The starting design was a 63-residue minibinder of two helices, modelled against the FAD assembly factor SdhE from Methyloligella with its second helix lying along the target.

Target sequence: MSETLELRRRRALYRATHRGSKEMDFLLGRYAGEAIGAMDDGDLTVLERLIDAPDPLLAECIYEGTRLGDAELDSLLGEIRRFHGFPAEPPQELTKN

Starting binder: SAPARIDRAFKRRLRQAHAEYHEPIRRANEAGDHERLEALLEGAIQEIVAAWKRYVRRLRALQ

Near the beginning of helix 2, binder residues E38 and E42 formed salt bridges with target R30. Binder L41, I45, I48 and V49 made a nonpolar stripe across the target's aromatic residues F26, Y63 and F86, and binder W52 lay against the target loop carrying F86 and P87. Helix 1 touched target Y63 through H18. All structures and binding outcomes here are predictions from a scored model of the interface, not measurements. Each variant was made from, and compared with, the best design so far, called the parent.

The first variant carried A4R/E42Q. In helix 1, A4 had only grazed target N97, while E42 had rested on target F26 and paired with R30. Computed binding went down sharply. The binder could not be placed with confidence, and the effects of the two edits could not be separated from this variant alone.

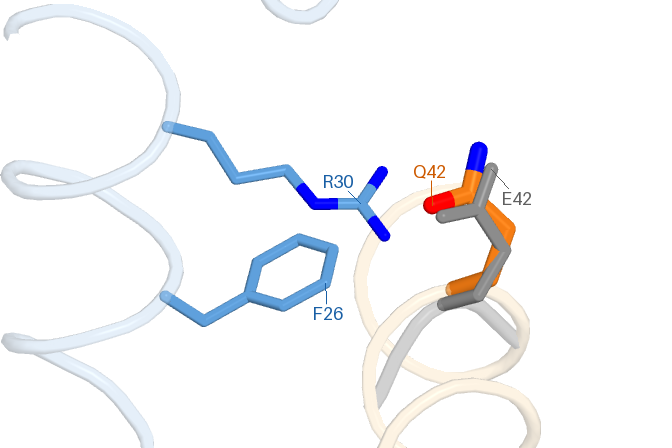
Binder edit E42Q near target F26 and R30, with the old side chain in gray, the new one in orange and target residues in blue. These views use one predicted model apiece and draw its polar contacts as dashes; the text follows the consensus of the predictions, so the two can differ.

E38W replaced the other glutamate paired with target R30. This variant was far inferior by the score. The tryptophan lay against target F26 but made no salt bridge, suggesting that added aromatic contact could not stand in for an acidic partner to the arginine.

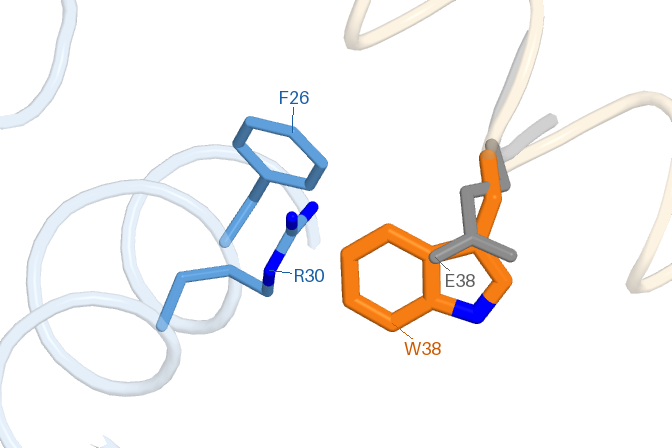
Binder edit E38W with target F26 and R30.

V49P/W52Y altered the middle of helix 2. V49 had touched target G85 and F86; W52 had hydrogen-bonded to the backbone of target Y63 and contacted E64, G65, R81, F86, P87 and E89. Computed binding fell steeply, and no reliable pose emerged. Proline may have distorted the helix, and tyrosine offers less surface than tryptophan, but neither edit was tested alone.

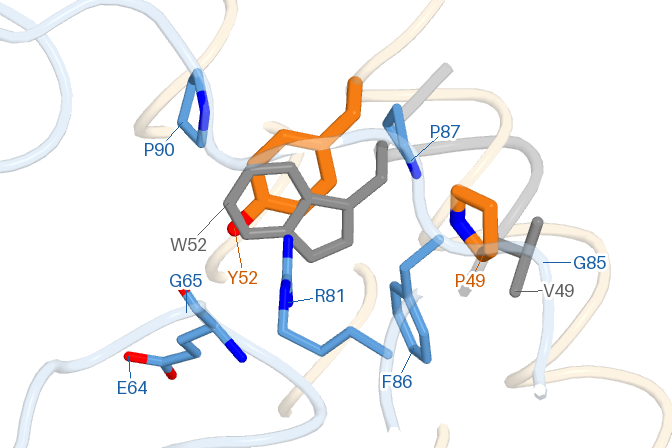
Binder edits V49P/W52Y with target E64, R81, G85, F86 and P87.

Q63M changed the binder's C-terminal residue, which had leaned on target L94. By the score, the result was much inferior to the parent. The model gave no dependable placement, and the contacts did not explain why, since methionine would ordinarily suit a leucine neighbour.

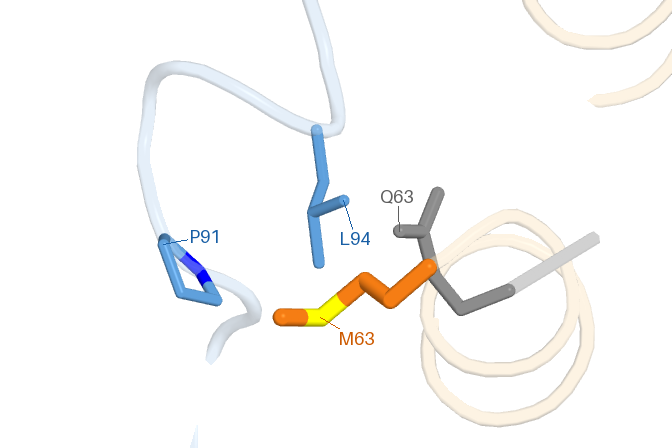
Binder edit Q63M, laid onto the parent's pose, with target P91 and L94.

E42Q was then made alone, putting an amide in place of the carboxylate beside target F26 and R30. Computed binding went down by a large margin. Q42 still touched F26 but made no salt bridge with R30, and binder W52 lost contact with target E89. The missing charge pair probably mattered in this parent, although glutamine itself may also have suited the site poorly.

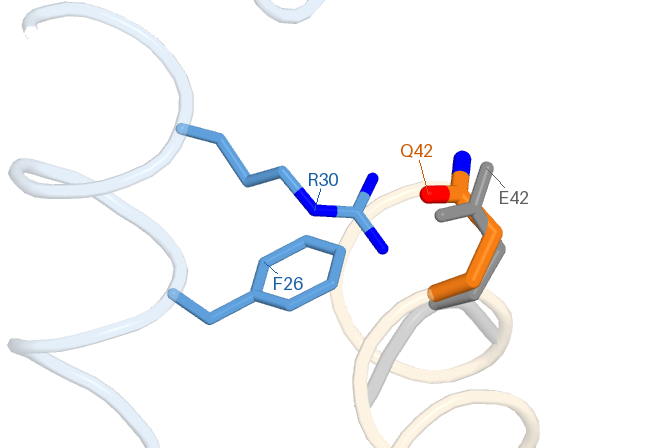
The single binder edit E42Q beside target F26 and R30.

R60P, near the end of helix 2, replaced an arginine with no lasting target contact. The variant proved far inferior by the score and had no trustworthy pose. Proline lacks the backbone hydrogen that a helix uses for bonding and may have frayed this end, though loss of the arginine could equally have been responsible.

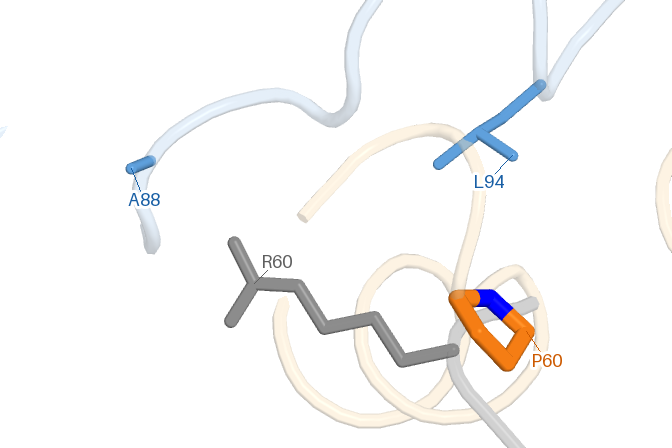
Binder edit R60P, superimposed on the parent's pose, with target A88 and L94.

E20K/I45L combined an edit in helix 1, where E20 had no stable target contact, with one in the nonpolar stripe, where I45 had touched target F26 and L27. Computed binding went up, and this variant became the parent. K20 did not engage the target either, whereas L45 kept F26 and exchanged L27 for H84 and F86. Leucine branches farther from the backbone and may have spanned these rings better, but a contribution from K20 could not be excluded.

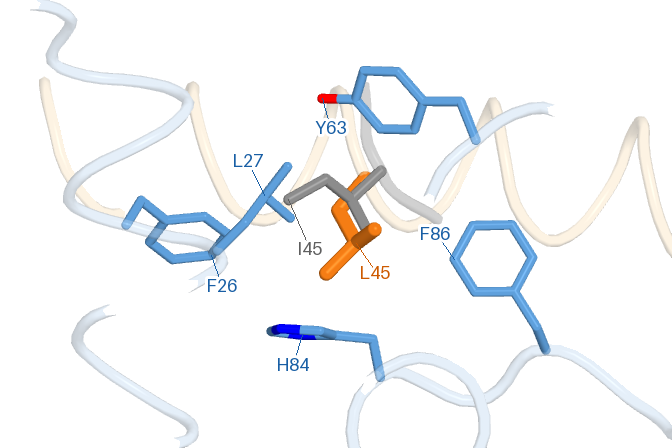
Binder edit I45L among target F26, L27, Y63, H84 and F86.

Y55Q replaced a helix 2 tyrosine that had no persistent contact with the target. The variant was superior by the score, and the edit was carried forward. Q55 also lacked a consistent partner in this model, so direct contacts did not account for the gain.

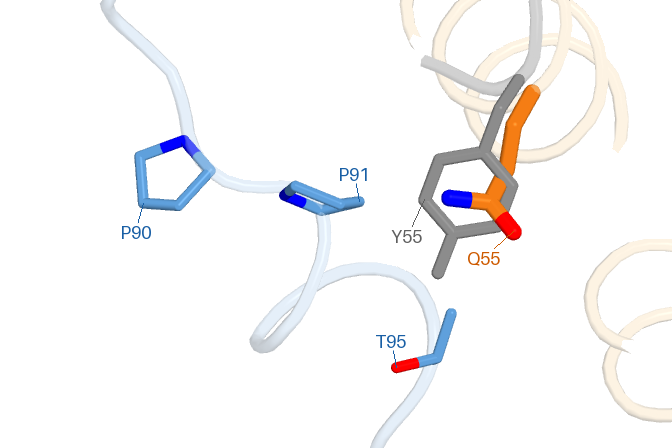
Binder edit Y55Q with target P90, P91 and T95.

E38R reversed the charge of a residue that had formed a salt bridge with target R30. A large drop in computed binding followed. The new arginine sat close to R30, presumably turning attraction into repulsion. Together with E38W, this pointed to a preference for an acid at binder position 38.

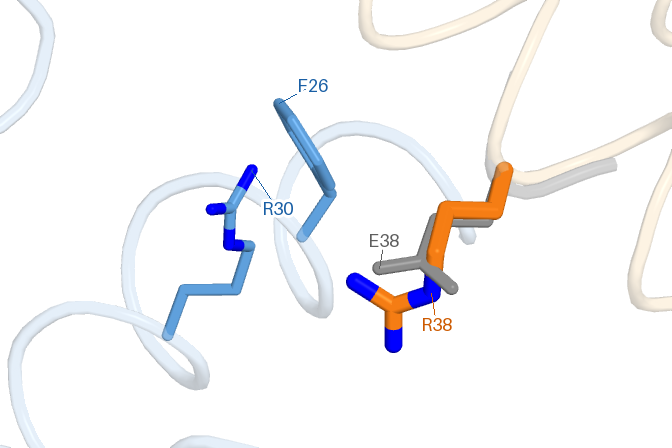
Binder edit E38R beside target F26 and R30.

L41V shortened a helix 2 side chain that had reached target K22, E23 and F26. The variant was greatly inferior by the score, with no convincing bound arrangement. Valine probably could not cover the same surface, and its branching next to the backbone is less favorable in a helix.

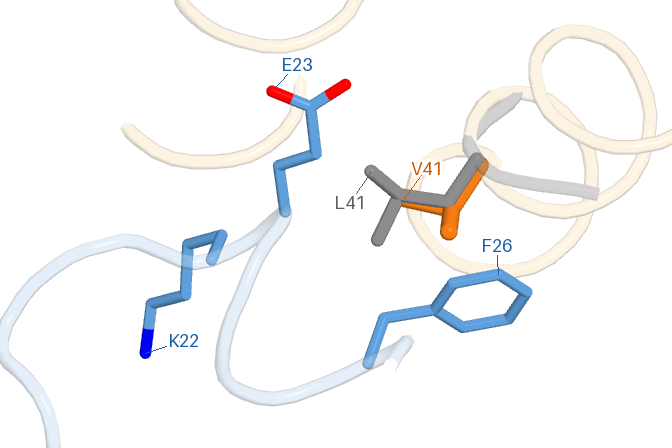
Binder edit L41V, overlaid on the parent's pose, with target K22, E23 and F26.

N29D placed a negative charge in helix 1, where the asparagine had rested against target K22. Computed binding went down. D29 still touched K22 without forming a salt bridge. Binder W52 gained a hydrogen bond to the target Y63 backbone and contact with G65, and binder V56 met target P87, but binder F10 and K11 lost their hold on target E64, including the K11 salt bridge. That loss may have outweighed the gains along helix 2.

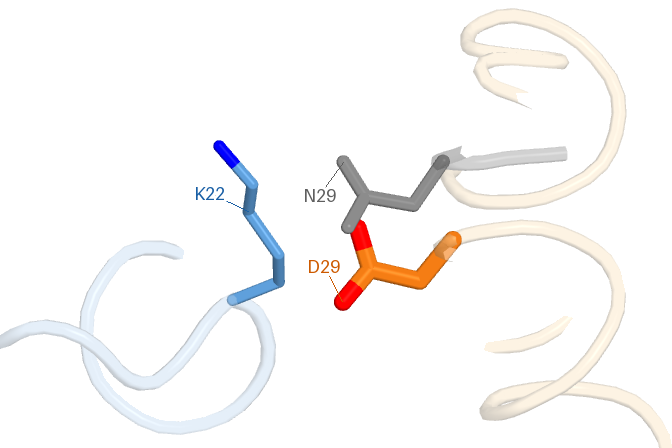
Binder edit N29D next to target K22.

V49N put a polar amide where valine had sat against target G85 and F86. The score placed this variant as far inferior, and its pose was uncertain. A likely reason is that asparagine gives up hydrogen bonds to water when buried against a phenyl ring, a cost that valine avoids.

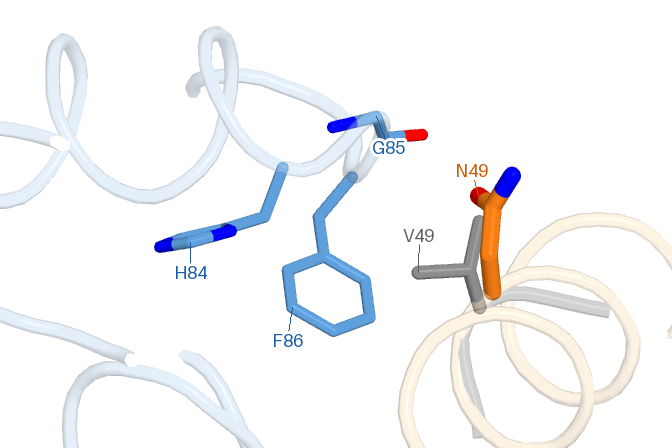
Binder edit V49N with target H84, G85 and F86.

I48L exchanged isomers at a helix 2 position that had contacted both target Y63 and F86. Computed binding dropped markedly. L48 retained only Y63, and binder F10 and K11 again parted from target E64. Because the two side chains are alike in size and hydrophobicity, the shape of isoleucine seemed to be what let it meet both rings.

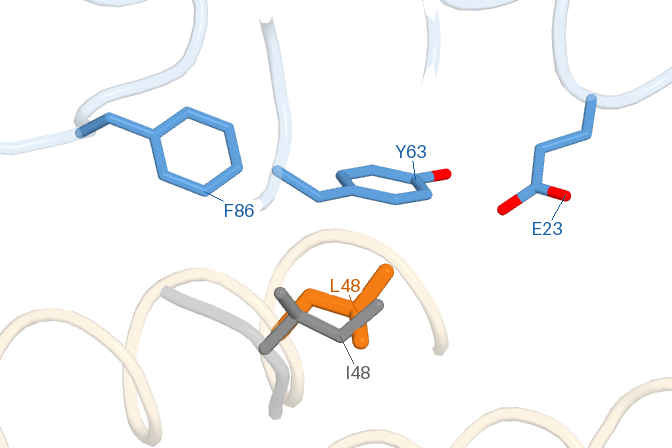
Binder edit I48L with target E23, Y63 and F86.

E42R/R60H altered the glutamate paired with target R30 and an arginine that, in this parent, just brushed target E89 and L94. The combination was far inferior by the score and could not be positioned reliably. Repulsion between binder R42 and target R30 was plausible, but the edit at position 60 may have shared in the loss.

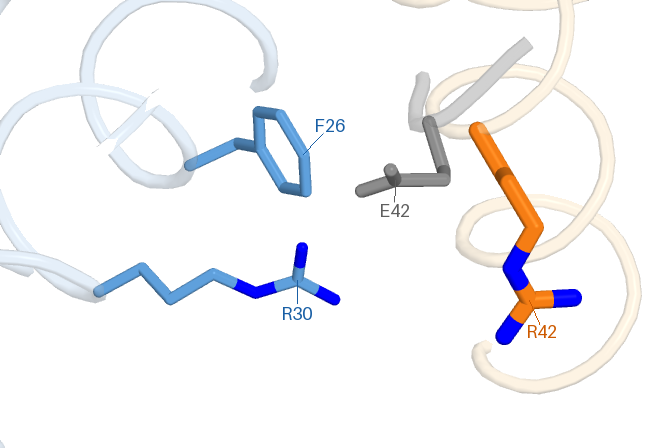
Binder edit E42R, laid onto the parent's pose, with target F26 and R30.

R60V changed only that arginine, with its glancing approach to target E89 and L94. Computed binding went down substantially. V60 had no regular target contact, and the interface shifted as it had with N29D: binder W52 and V56 gained contacts while F10 and K11 left target E64. Valine and proline both favor helices less than arginine does, so an indirect effect through helix 2 would fit both single edits at this position.

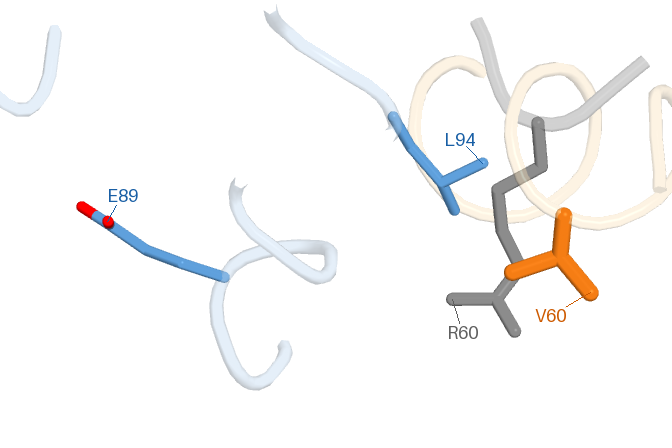
Binder edit R60V near target E89 and L94.

A44K lengthened a helix 2 residue that had made no sustained contact with the target. Computed binding rose, making this variant the new parent. K44 formed a salt bridge with target E23, while binder N29 lost contact with target K22. The longer side chain apparently gave the carboxylate a polar partner that alanine could not supply.

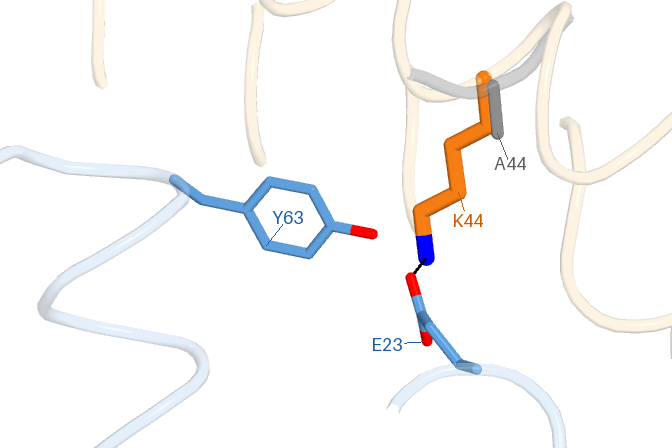
Binder edit A44K with target E23 and Y63.

F10L/E42S replaced a helix 1 phenylalanine lying on target E64 and a glutamate bridged to target R30. Computed binding was essentially unchanged, and the parent was kept. L10 no longer held the target, and S42 only skimmed F26 and R30. Elsewhere, binder H18 hydrogen-bonded to target E64, binder K44 touched target Y63, and binder W52 bonded to the Y63 backbone. These gains may have offset the losses; with serine in this background, the salt bridge from position 42 appeared dispensable.

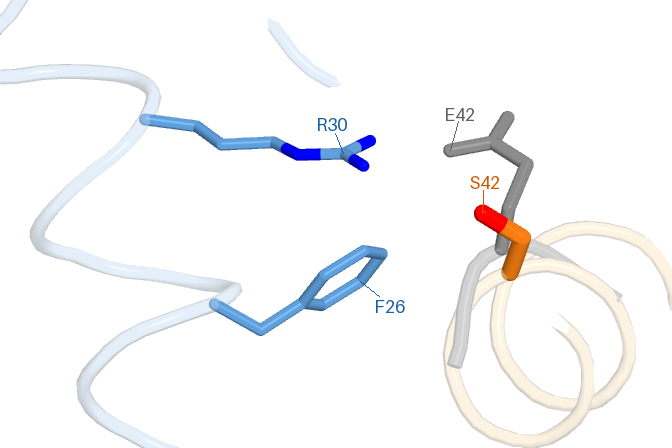
Binder edit E42S beside target F26 and R30.

K44H replaced the lysine paired with target E23. The score put variant and parent about level, so lysine stayed. H44 hydrogen-bonded to E23 and lay against target Y63. Binder H18 and W52 gained hydrogen bonds and L45 reached target L27, while binder F10 and L14 lost target E64. A polar contact with E23 thus seemed sufficient, with or without a salt bridge.

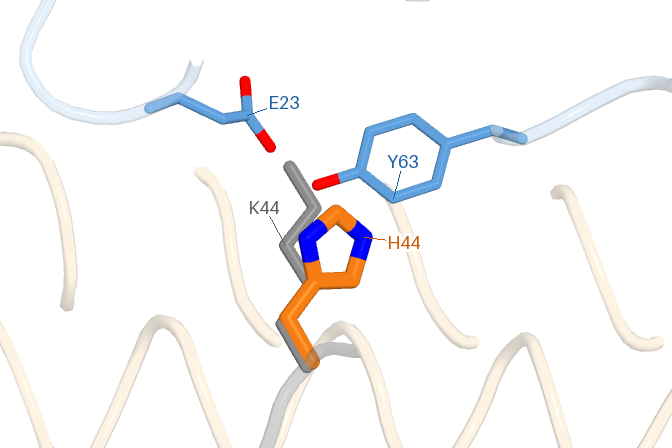
Binder edit K44H with target E23 and Y63.

F10A/K11R altered neighbouring helix 1 residues that had both touched target E64, K11 also through a salt bridge. Computed binding held about steady, and neither edit was adopted. A10 made no lasting contact, but R11 preserved the bridge. Binder K44 and W52 gained contacts with target Y63 and binder V56 with target P87, while W52 lost target R81. The phenyl ring appeared expendable when a basic residue still paired with E64.

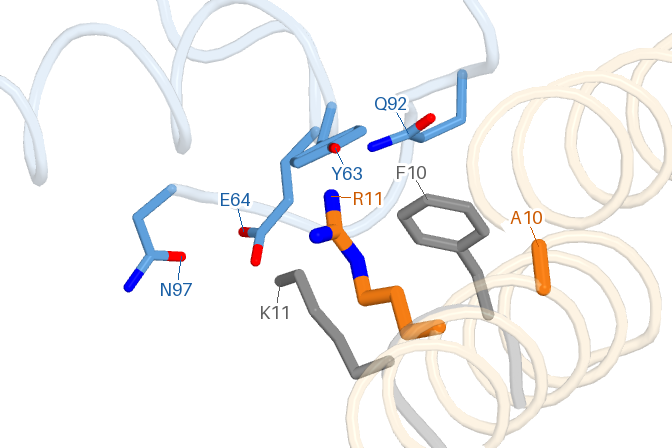
Binder edits F10A/K11R with target Y63, E64, Q92 and N97.

The best design overall carried E20K/A44K/I45L/Y55Q. It was far superior to the start by the score, and its interface was predicted with confidence.

Final binder: SAPARIDRAFKRRLRQAHAKYHEPIRRANEAGDHERLEALLEGKLQEIVAAWKRQVRRLRALQ

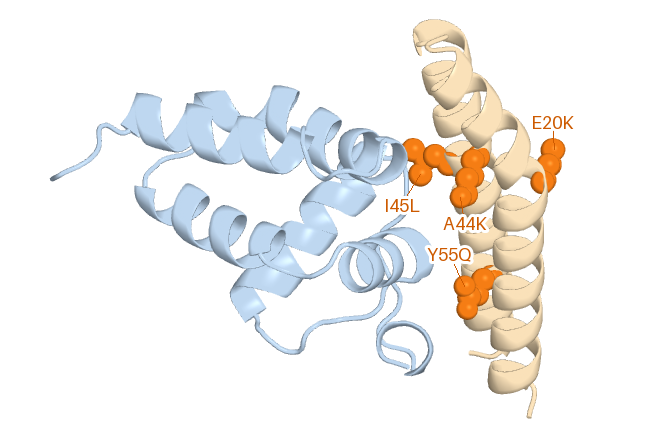
The whole final complex, with the target in pale blue, the binder in pale orange and side chains that differ from the start as orange spheres.

Taken together, the predictions favored a helix presenting a closely fitted nonpolar stripe to target F26, Y63 and F86: leucine at binder positions 41 and 45, isoleucine at 48 and valine at 49, followed by W52 against target R81, F86 and P87. The preferences for L45 and W52 rested only on paired edits. Around the stripe they favored complementary polar groups, namely an acid at binder position 38 for target R30, lysine or histidine at 44 for target E23, and probably lysine or arginine at 11 for target E64. Glutamate suited position 42, although serine was tolerated alongside F10L, and F10 itself appeared replaceable.

The predictions disfavored a positive charge facing target R30, tryptophan at binder position 38, glutamine at 42, aspartate at 29, a polar residue at 49, proline in helix 2, and even conservative changes of shape at 41 and 48. They also favored leaving binder R60 and Q63 in place, as computed binding was sensitive to both despite their sparse contact with the target.